Substitutions in a nanobody directed against a Nocardia PPOX-class enzyme

The target was a probable F420-dependent enzyme of the PPOX class from Nocardia, or possibly one domain of it.

Target sequence: MALTLQERQEFLAQPHIGALAVAVAPDRAPLNVPIWYQYEPGGELWILTGVESVKLRRLRDAGRFSLMAQVLEPTVRYVTAEGPITRVEPMTDAMHREMAARYLPPDKVDPYLKFAESHGDQVAVFMRPEKWLSADLGDLSELG

Starting nanobody: EVQLVESGGGLVQAGGSLRLSCVASGITLSKRFLAWYRQPPGNERDWVATILDDSTYYADSVKGRFTVSRDNAKNTLYLQMNSLEPEDTATYYCWDLKSKIWGQGTLVTVSS

Computed backbone of the complex, before any changes:
Amino acid sequence: MALTLQERQEFLAQPHIGALAVAVAPDRAPLNVPIWYQYEPGGELWILTGVESVKLRRLRDAGRFSLMAQVLEPTVRYVTAEGPITRVEPMTDAMHREMAARYLPPDKVDPYLKFAESHGDQVAVFMRPEKWLSADLGDLSELG
Amino acid sequence: EVQLVESGGGLVQAGGSLRLSCVASGITLSKRFLAWYRQPPGNERDWVATILDDSTYYADSVKGRFTVSRDNAKNTLYLQMNSLEPEDTATYYCWDLKSKIWGQGTLVTVSS
């Protein structure tokens, strides 16, 4: 059972742990790692990664990525969005705080940003969602 | 001592073209994450373009009109600006992520 476009967009607007997938080579499995992401309905999806990271190298080589998120409640659902990378720009303090505030309680944001100061230079990578895949399998707790 | 020096700004009519240069000393620009920013009068600096190795990226407002490039032999970053509009009026800065060094800026004024 596929979600509507509006339902897909609203799902990703909530802070789920994303699964980032990036093509590597024709005979290798994709890079697939957990990641925080930001998304507003109708907009671009973006992630933060280190300028020297394996993630960024693969993203640049591929020129596109896929992001999936899922939940088990109230129903079992997943949404995947994929598309081309449109922008790579230096991470600003505002971007870093926005991302941290999306995933952490308010009292953990400042400690996290201080902790993250040792992680080296980061960049923001933006993707325009062009293709979607989703399913809602319903409330599976009532089976059987 | 690391320095970035921008040049090539000036007054140009709408629809015209300019090429900005950013010459580096104290660092080698090859393979670095380099960016162009611009600061319109009375506003904050806005990101314009990024180059990292062979990859280039552009703000929506300049896509198709601006091209960033790097000449490693001359240790110089370029911004080719075509089809200029009055909204492109700004001081333009180059920036190196690793050193966190800004250039001094070069003023571009686009008249209608």

Residues are numbered sequentially along each chain, without an antibody numbering scheme. All structures and changes in binding were computed rather than measured.

The site comprised a target strand carrying Arg87, Val88, Glu89 and Pro90, together with nearby Val51, Asp121, Val123 and the helical Arg60. The nanobody initially met it with all three complementarity-determining regions (CDRs) and the framework residues Tyr37 and Trp47. Each variant was compared with its parent sequence, the best design up to that point.

1. By the model's reckoning, Leu52Thr/Tyr57Phe/Ser99Ala was a weaker binder than the parent sequence, which was retained. In CDR2, Leu52 had packed against target Arg60 and hydrogen-bonded to it through the backbone, whereas Thr52 lay against target Val51. Phe57 left target Arg87 for Leu56 and Arg60 while keeping Val88, and position 99 made no steady contact. The pose shifted, adding framework hydrogen bonds but breaking the salt bridges from Asp53 to target Arg60 and from Lys100 to target Asp121, losses that may have outweighed the gains.

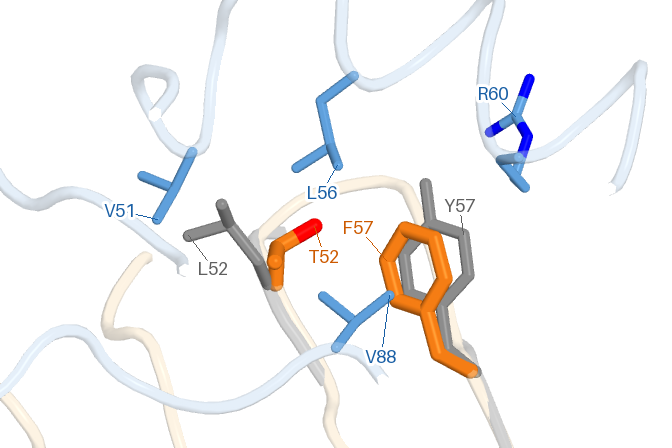
Leu52Thr and Tyr57Phe near target Val51, Leu56, Arg60 and Val88, with the parent overlaid on the new pose (old side chains gray, new ones orange, target residues blue). Each close-up shows one of several predicted models, with close polar atoms joined by dashes; the text counts only contacts that most of the models share.

2. Predicted binding strength for Thr50Ile/Leu52Met/Lys100Tyr was far lower than for the parent, and no reliable pose emerged. Isoleucine lacks the hydroxyl with which Thr50 presumably bonded to the backbone of target Val88, and tyrosine cannot replace the salt bridge of Lys100. Either loss, or the change beside target Arg60, could have contributed.

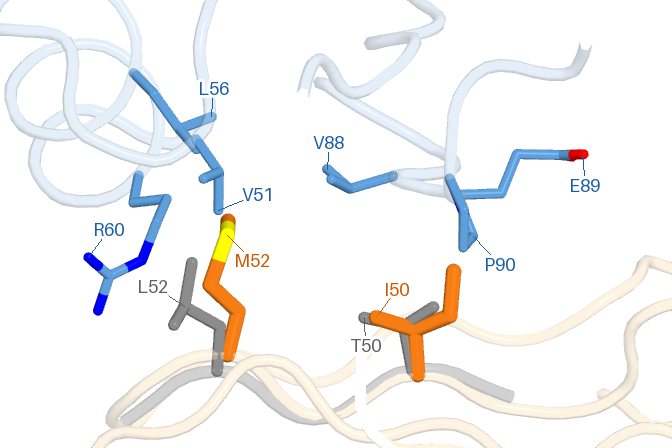
Thr50Ile and Leu52Met, overlaid on the parent's pose, near target Arg60, Val88 and Pro90.

3. With Ser55Leu, the modelled association deteriorated sharply, and the binder could not be placed with confidence. Ser55, in CDR2, had only grazed target Arg60, so the contacts did not explain so large an effect.

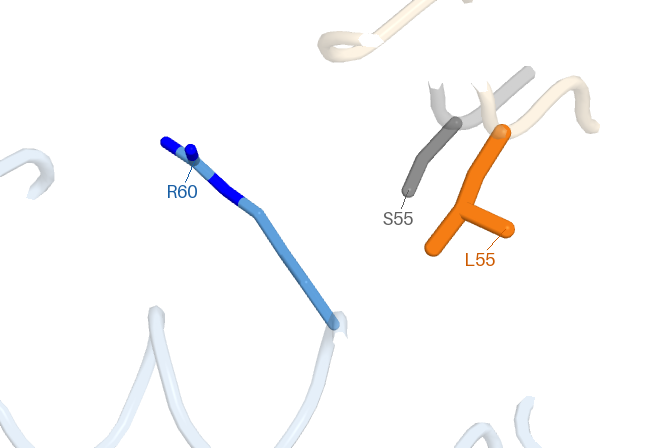
Ser55Leu beside target Arg60.

4. The model judged Leu52Val/Asp53Leu/Lys100Arg a much weaker binder, with no dependable pose. Arginine preserved the charge facing target Asp121, but the other substitutions shortened one side chain packed on target Arg60 and removed the carboxylate paired with it. The starting pose may have relied on this hold.

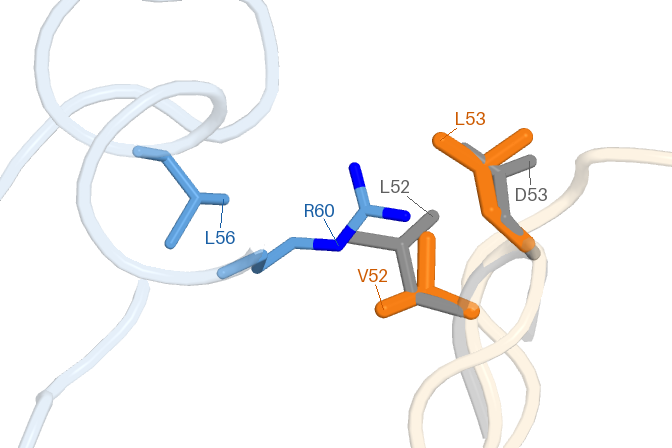
Leu52Val and Asp53Leu, overlaid on the parent's pose, near target Leu56 and Arg60.

5. Computed binding strength for Leu52Thr alone was far below the parent's, and the pose was uncertain. The shorter, more polar threonine probably could not reproduce leucine's packing against target Arg60. The same substitution had done less harm in variant 1, where it had companions and the binder settled into a shifted pose.

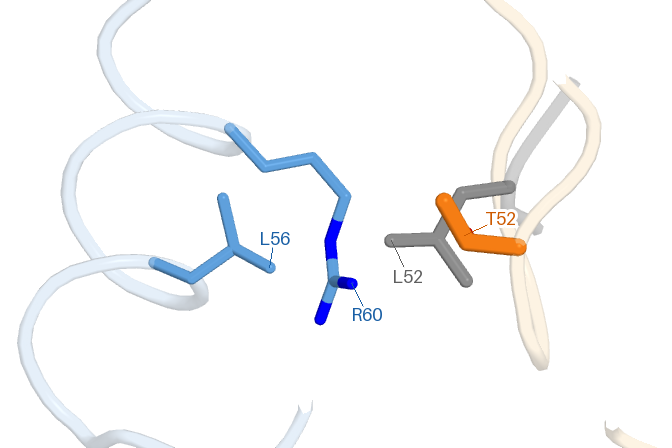
Leu52Thr near target Leu56 and Arg60.

6. With Asp53Glu/Trp95Val/Leu97Arg, the predicted association worsened greatly, leaving no well-defined complex. Glutamate kept the charge facing target Arg60, though with a longer reach. In CDR3, valine replaced the broad ring that had covered target Pro90, and arginine brought a charge where leucine had packed on target Val51 and Asp121. Loss of nonpolar packing was a plausible cause, and the starting design remained the parent.

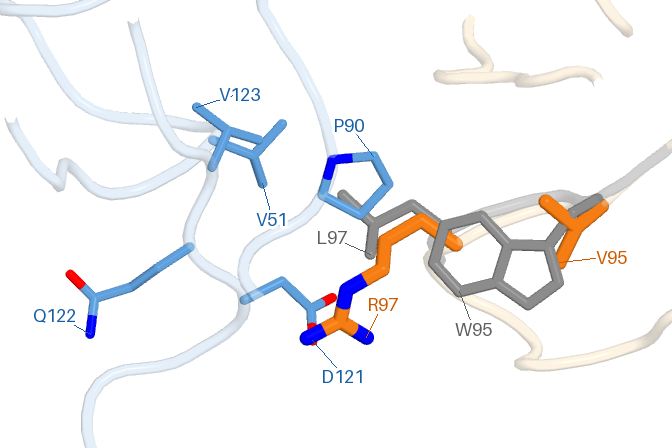
Trp95Val and Leu97Arg, overlaid on the parent's pose, near target Val51, Pro90 and Asp121.

7. By the model's estimate, Phe33Leu/Tyr57Phe/Leu97Asn was a far stronger binder, and it became the parent sequence. In CDR1, Phe33 had touched target Val51, Val88, Glu89, Pro90 and Val123, of which the smaller leucine kept Pro90 and Val123. Phe57 exchanged target Arg87 for Arg60 while retaining Val88. Asn97 packed on target Pro90 and hydrogen-bonded to Asp121, which a leucine side chain cannot do.

The pose shifted, and Leu52 and Asp53 released target Arg60. In return, Ala35 reached target Pro90, Tyr37 hydrogen-bonded to Glu89, and Trp47 packed on Val88. Variant 1 had shared Tyr57Phe and a similar shift, suggesting that positions 33 and 97, or the retention of Leu52, made the difference.

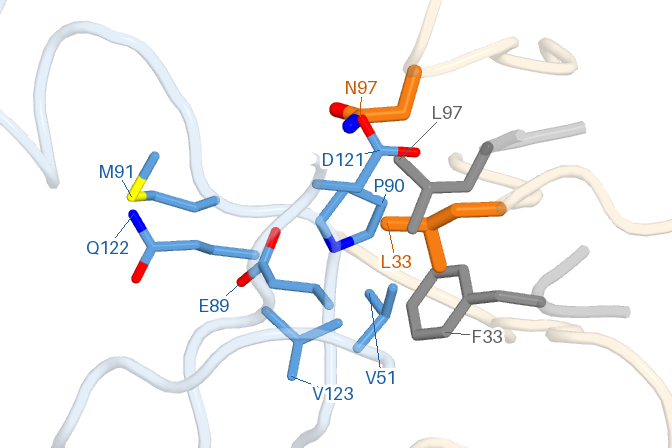
Phe33Leu and Leu97Asn near target Val51, Pro90, Asp121 and Val123.

8. Predicted binding strength for Ser99Ala was about level with that of the parent, which was kept. Neither side chain made steady contact with the target from this CDR3 position, so the hydroxyl appeared dispensable.

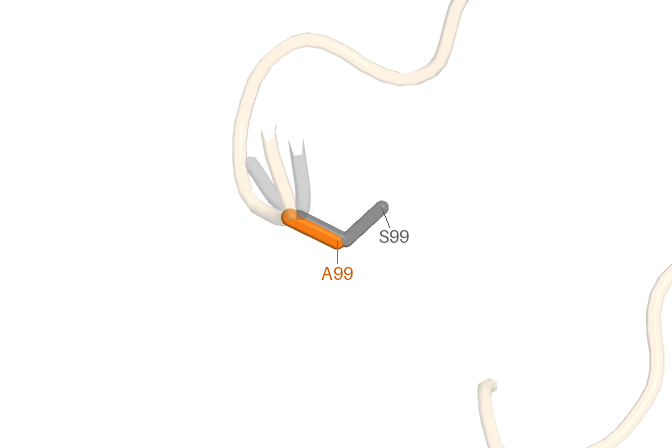
Ser99Ala, with no target residue close enough to be drawn.

9. With Leu52Val, the modelled association improved, and the substitution was carried forward. Since the shift in pose, Leu52 had rested on target Val51, and valine kept this contact. Leu33 additionally reached target Val51 and Asp121, and Phe57 reached target Leu56. A compact nonpolar side chain apparently let its neighbours settle closer, now that position 52 no longer held target Arg60.

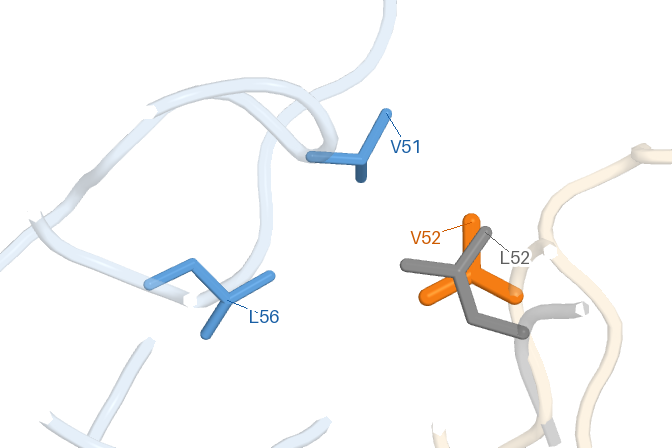
Leu52Val near target Val51 and Leu56.

10. The model rated Leu33Val/Val52Ile/Phe57Arg far weaker than the parent and gave it no trustworthy pose. Valine shortened the side chain spanning target Val51, Pro90, Asp121 and Val123, while isoleucine enlarged the one at position 52. Arginine replaced a ring packed on target Leu56, Arg60 and Val88, and may have been repelled by Arg60.

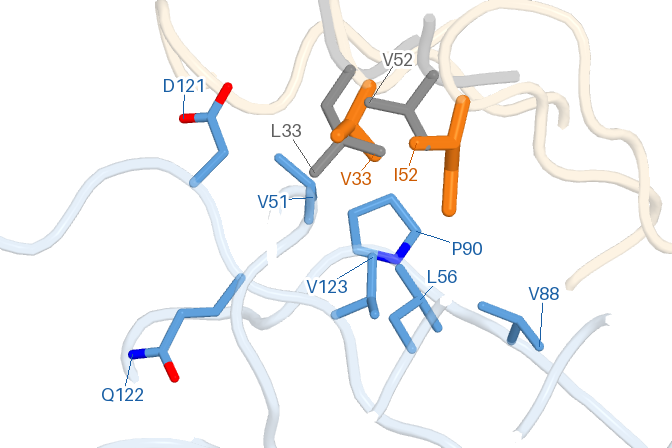
Leu33Val and Val52Ile near target Val51, Leu56, Pro90 and Val123.

11. Computed binding strength for Leu33Lys/Ser55Phe/Asn97Asp fell far below the parent's, and its placement was unresolved. Lysine introduced a charge into a largely nonpolar patch, and phenylalanine removed the hydroxyl of Ser55, which by then hydrogen-bonded to target Arg60. Aspartate set a negative charge where Asn97 had bonded to target Asp121. Any of these could have been unfavourable.

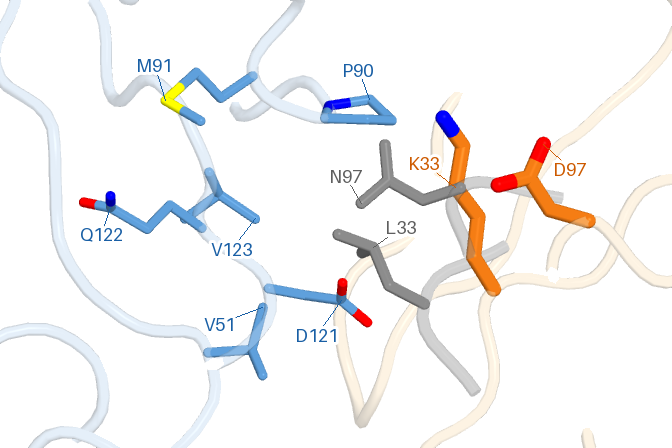
Leu33Lys and Asn97Asp near target Val51, Pro90, Asp121 and Val123.

12. With Ala35Val/Thr50Val/Ser55Gln, the predicted association deteriorated severely, and no credible pose was found. Val35 added bulk against target Pro90, and glutamine lengthened the polar side chain bonded to target Arg60. Valine resembles threonine in shape but offers no hydroxyl to the backbone of target Val88. As in variant 2, loss of this bond was a possible cause that was not tested alone.

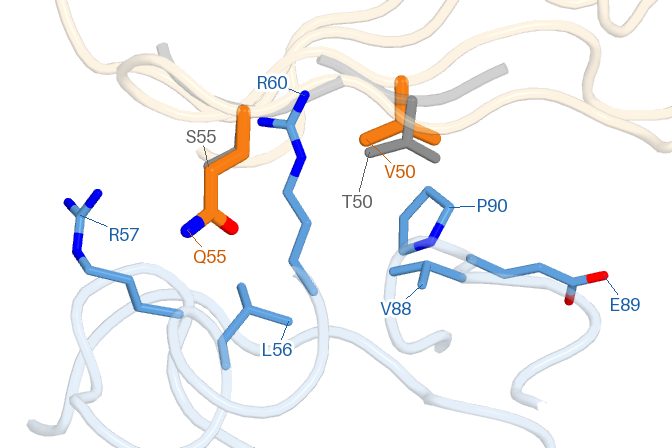
Thr50Val and Ser55Gln near target Arg57, Arg60 and Val88.

13. According to the model, Asp53Arg/Ser55Leu/Lys98Arg was a stronger binder, and it replaced the parent. Asp53 had been left without a steady partner, whereas Arg53 hydrogen-bonded to the backbone of target Val51 and both packed and formed a salt bridge with target Glu52, although it lay near the like charge of target Arg57. The binder's Asp54 gained a salt bridge to that arginine, perhaps offsetting the repulsion. Leu55 traded serine's hydrogen bond to target Arg60 for packing on Leu56 and Arg57, while Arg98, in CDR3, only brushed target Asp121. The contrast with variant 3 suggested that the effect of Ser55Leu depended on the pose or on neighbouring residues.

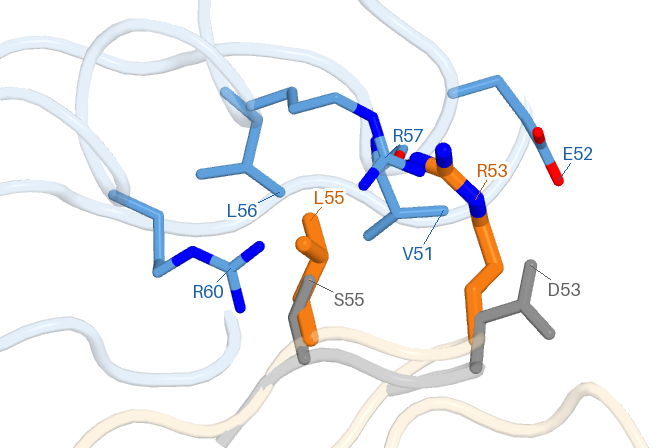
Asp53Arg and Ser55Leu near target Val51, Glu52, Leu56, Arg57 and Arg60.

14. Modelled binding strength for Val52Ile/Arg53Tyr/Phe57Leu was much lower than for the parent. Ile52 still touched target Val51. Tyr53 packed on and hydrogen-bonded to target Glu52, but lacked arginine's salt bridge and its bond to the Val51 backbone. Leu57 lost target Leu56, and Leu55 moved from target Arg57 to Arg60. Together these changes probably loosened the grip of CDR2.

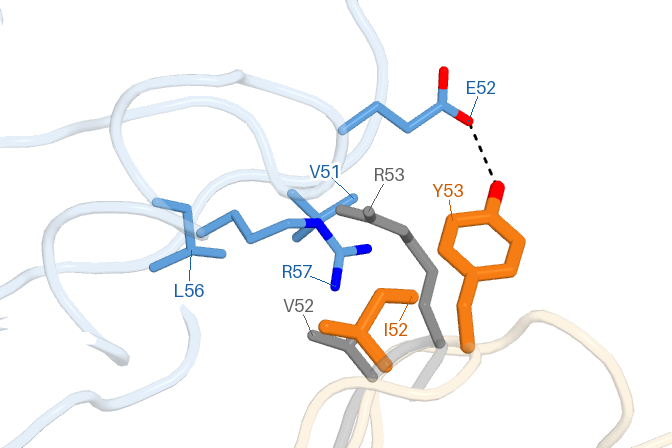
Val52Ile and Arg53Tyr near target Val51, Glu52, Leu56 and Arg57.

15. With Val52Leu/Arg53Tyr/Asn97Asp, the predicted association also declined steeply. Leu52 stayed on target Val51, but Leu33 lost that residue, reversing a gain of variant 9. Tyr53 again contacted target Glu52 without a salt bridge. Asp97 remained on target Pro90, but the hydrogen bond to Asp121 gave way to an approach of like charges. All three substitutions may have contributed.

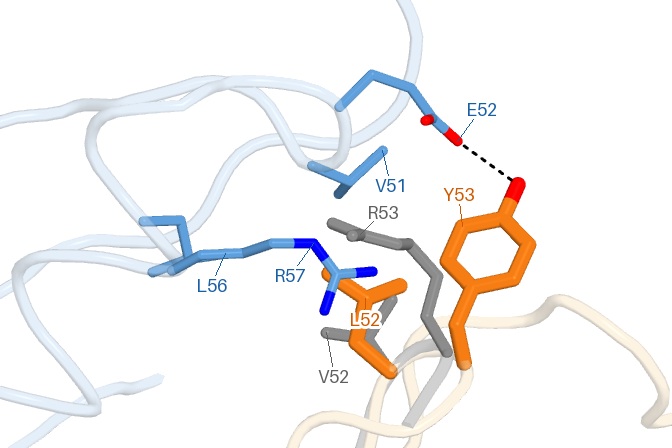
Val52Leu and Arg53Tyr near target Val51, Glu52, Leu56 and Arg57.

The best design was variant 13, which differed from the start by Phe33Leu/Leu52Val/Asp53Arg/Ser55Leu/Tyr57Phe/Leu97Asn/Lys98Arg. It had a confidently modelled interface and was predicted to bind far better than the starting nanobody.

Final nanobody: EVQLVESGGGLVQAGGSLRLSCVASGITLSKRLLAWYRQPPGNERDWVATIVRDLTFYADSVKGRFTVSRDNAKNTLYLQMNSLEPEDTATYYCWDNRSKIWGQGTLVTVSS

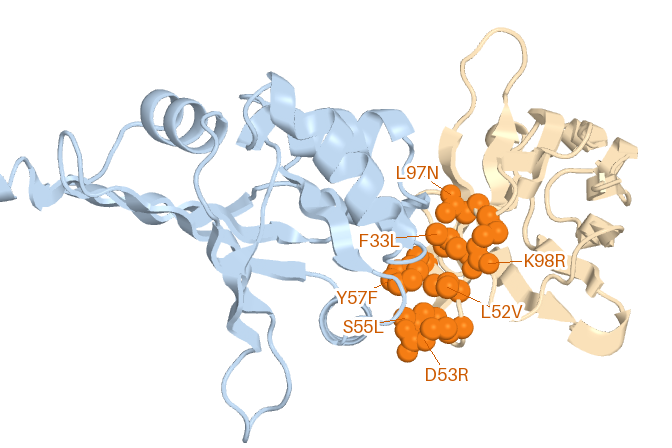
The final complex, with the target pale blue, the binder pale orange and the side chains that differ from the start as orange spheres.

For this target, the predictions favoured nonpolar cover of Val51, Pro90 and Val123, supplied by the binder's Leu33, Ala35, Trp95 and a compact Val52. Along the target strand, the preferred design used Thr50 and Trp47 to hydrogen-bond to the Val88 backbone and Tyr37 to reach Glu89. It placed Leu55 and Phe57 against the helix bearing target Leu56, Arg57 and Arg60. Its polar pairings were binder Arg53 with target Glu52, binder Asp54 with target Arg57, and the neutral amide of binder Asn97 with target Asp121.

In the final pose, the predictions disfavoured a side chain larger than valine at binder position 52. They also argued against charge at 33 or 57, an acid at 97, tyrosine at 53 and loss of the hydroxyl at 50, although these were tested only in combinations. Preferences at 52 and 55 changed with context and should be weighed against the pose in hand.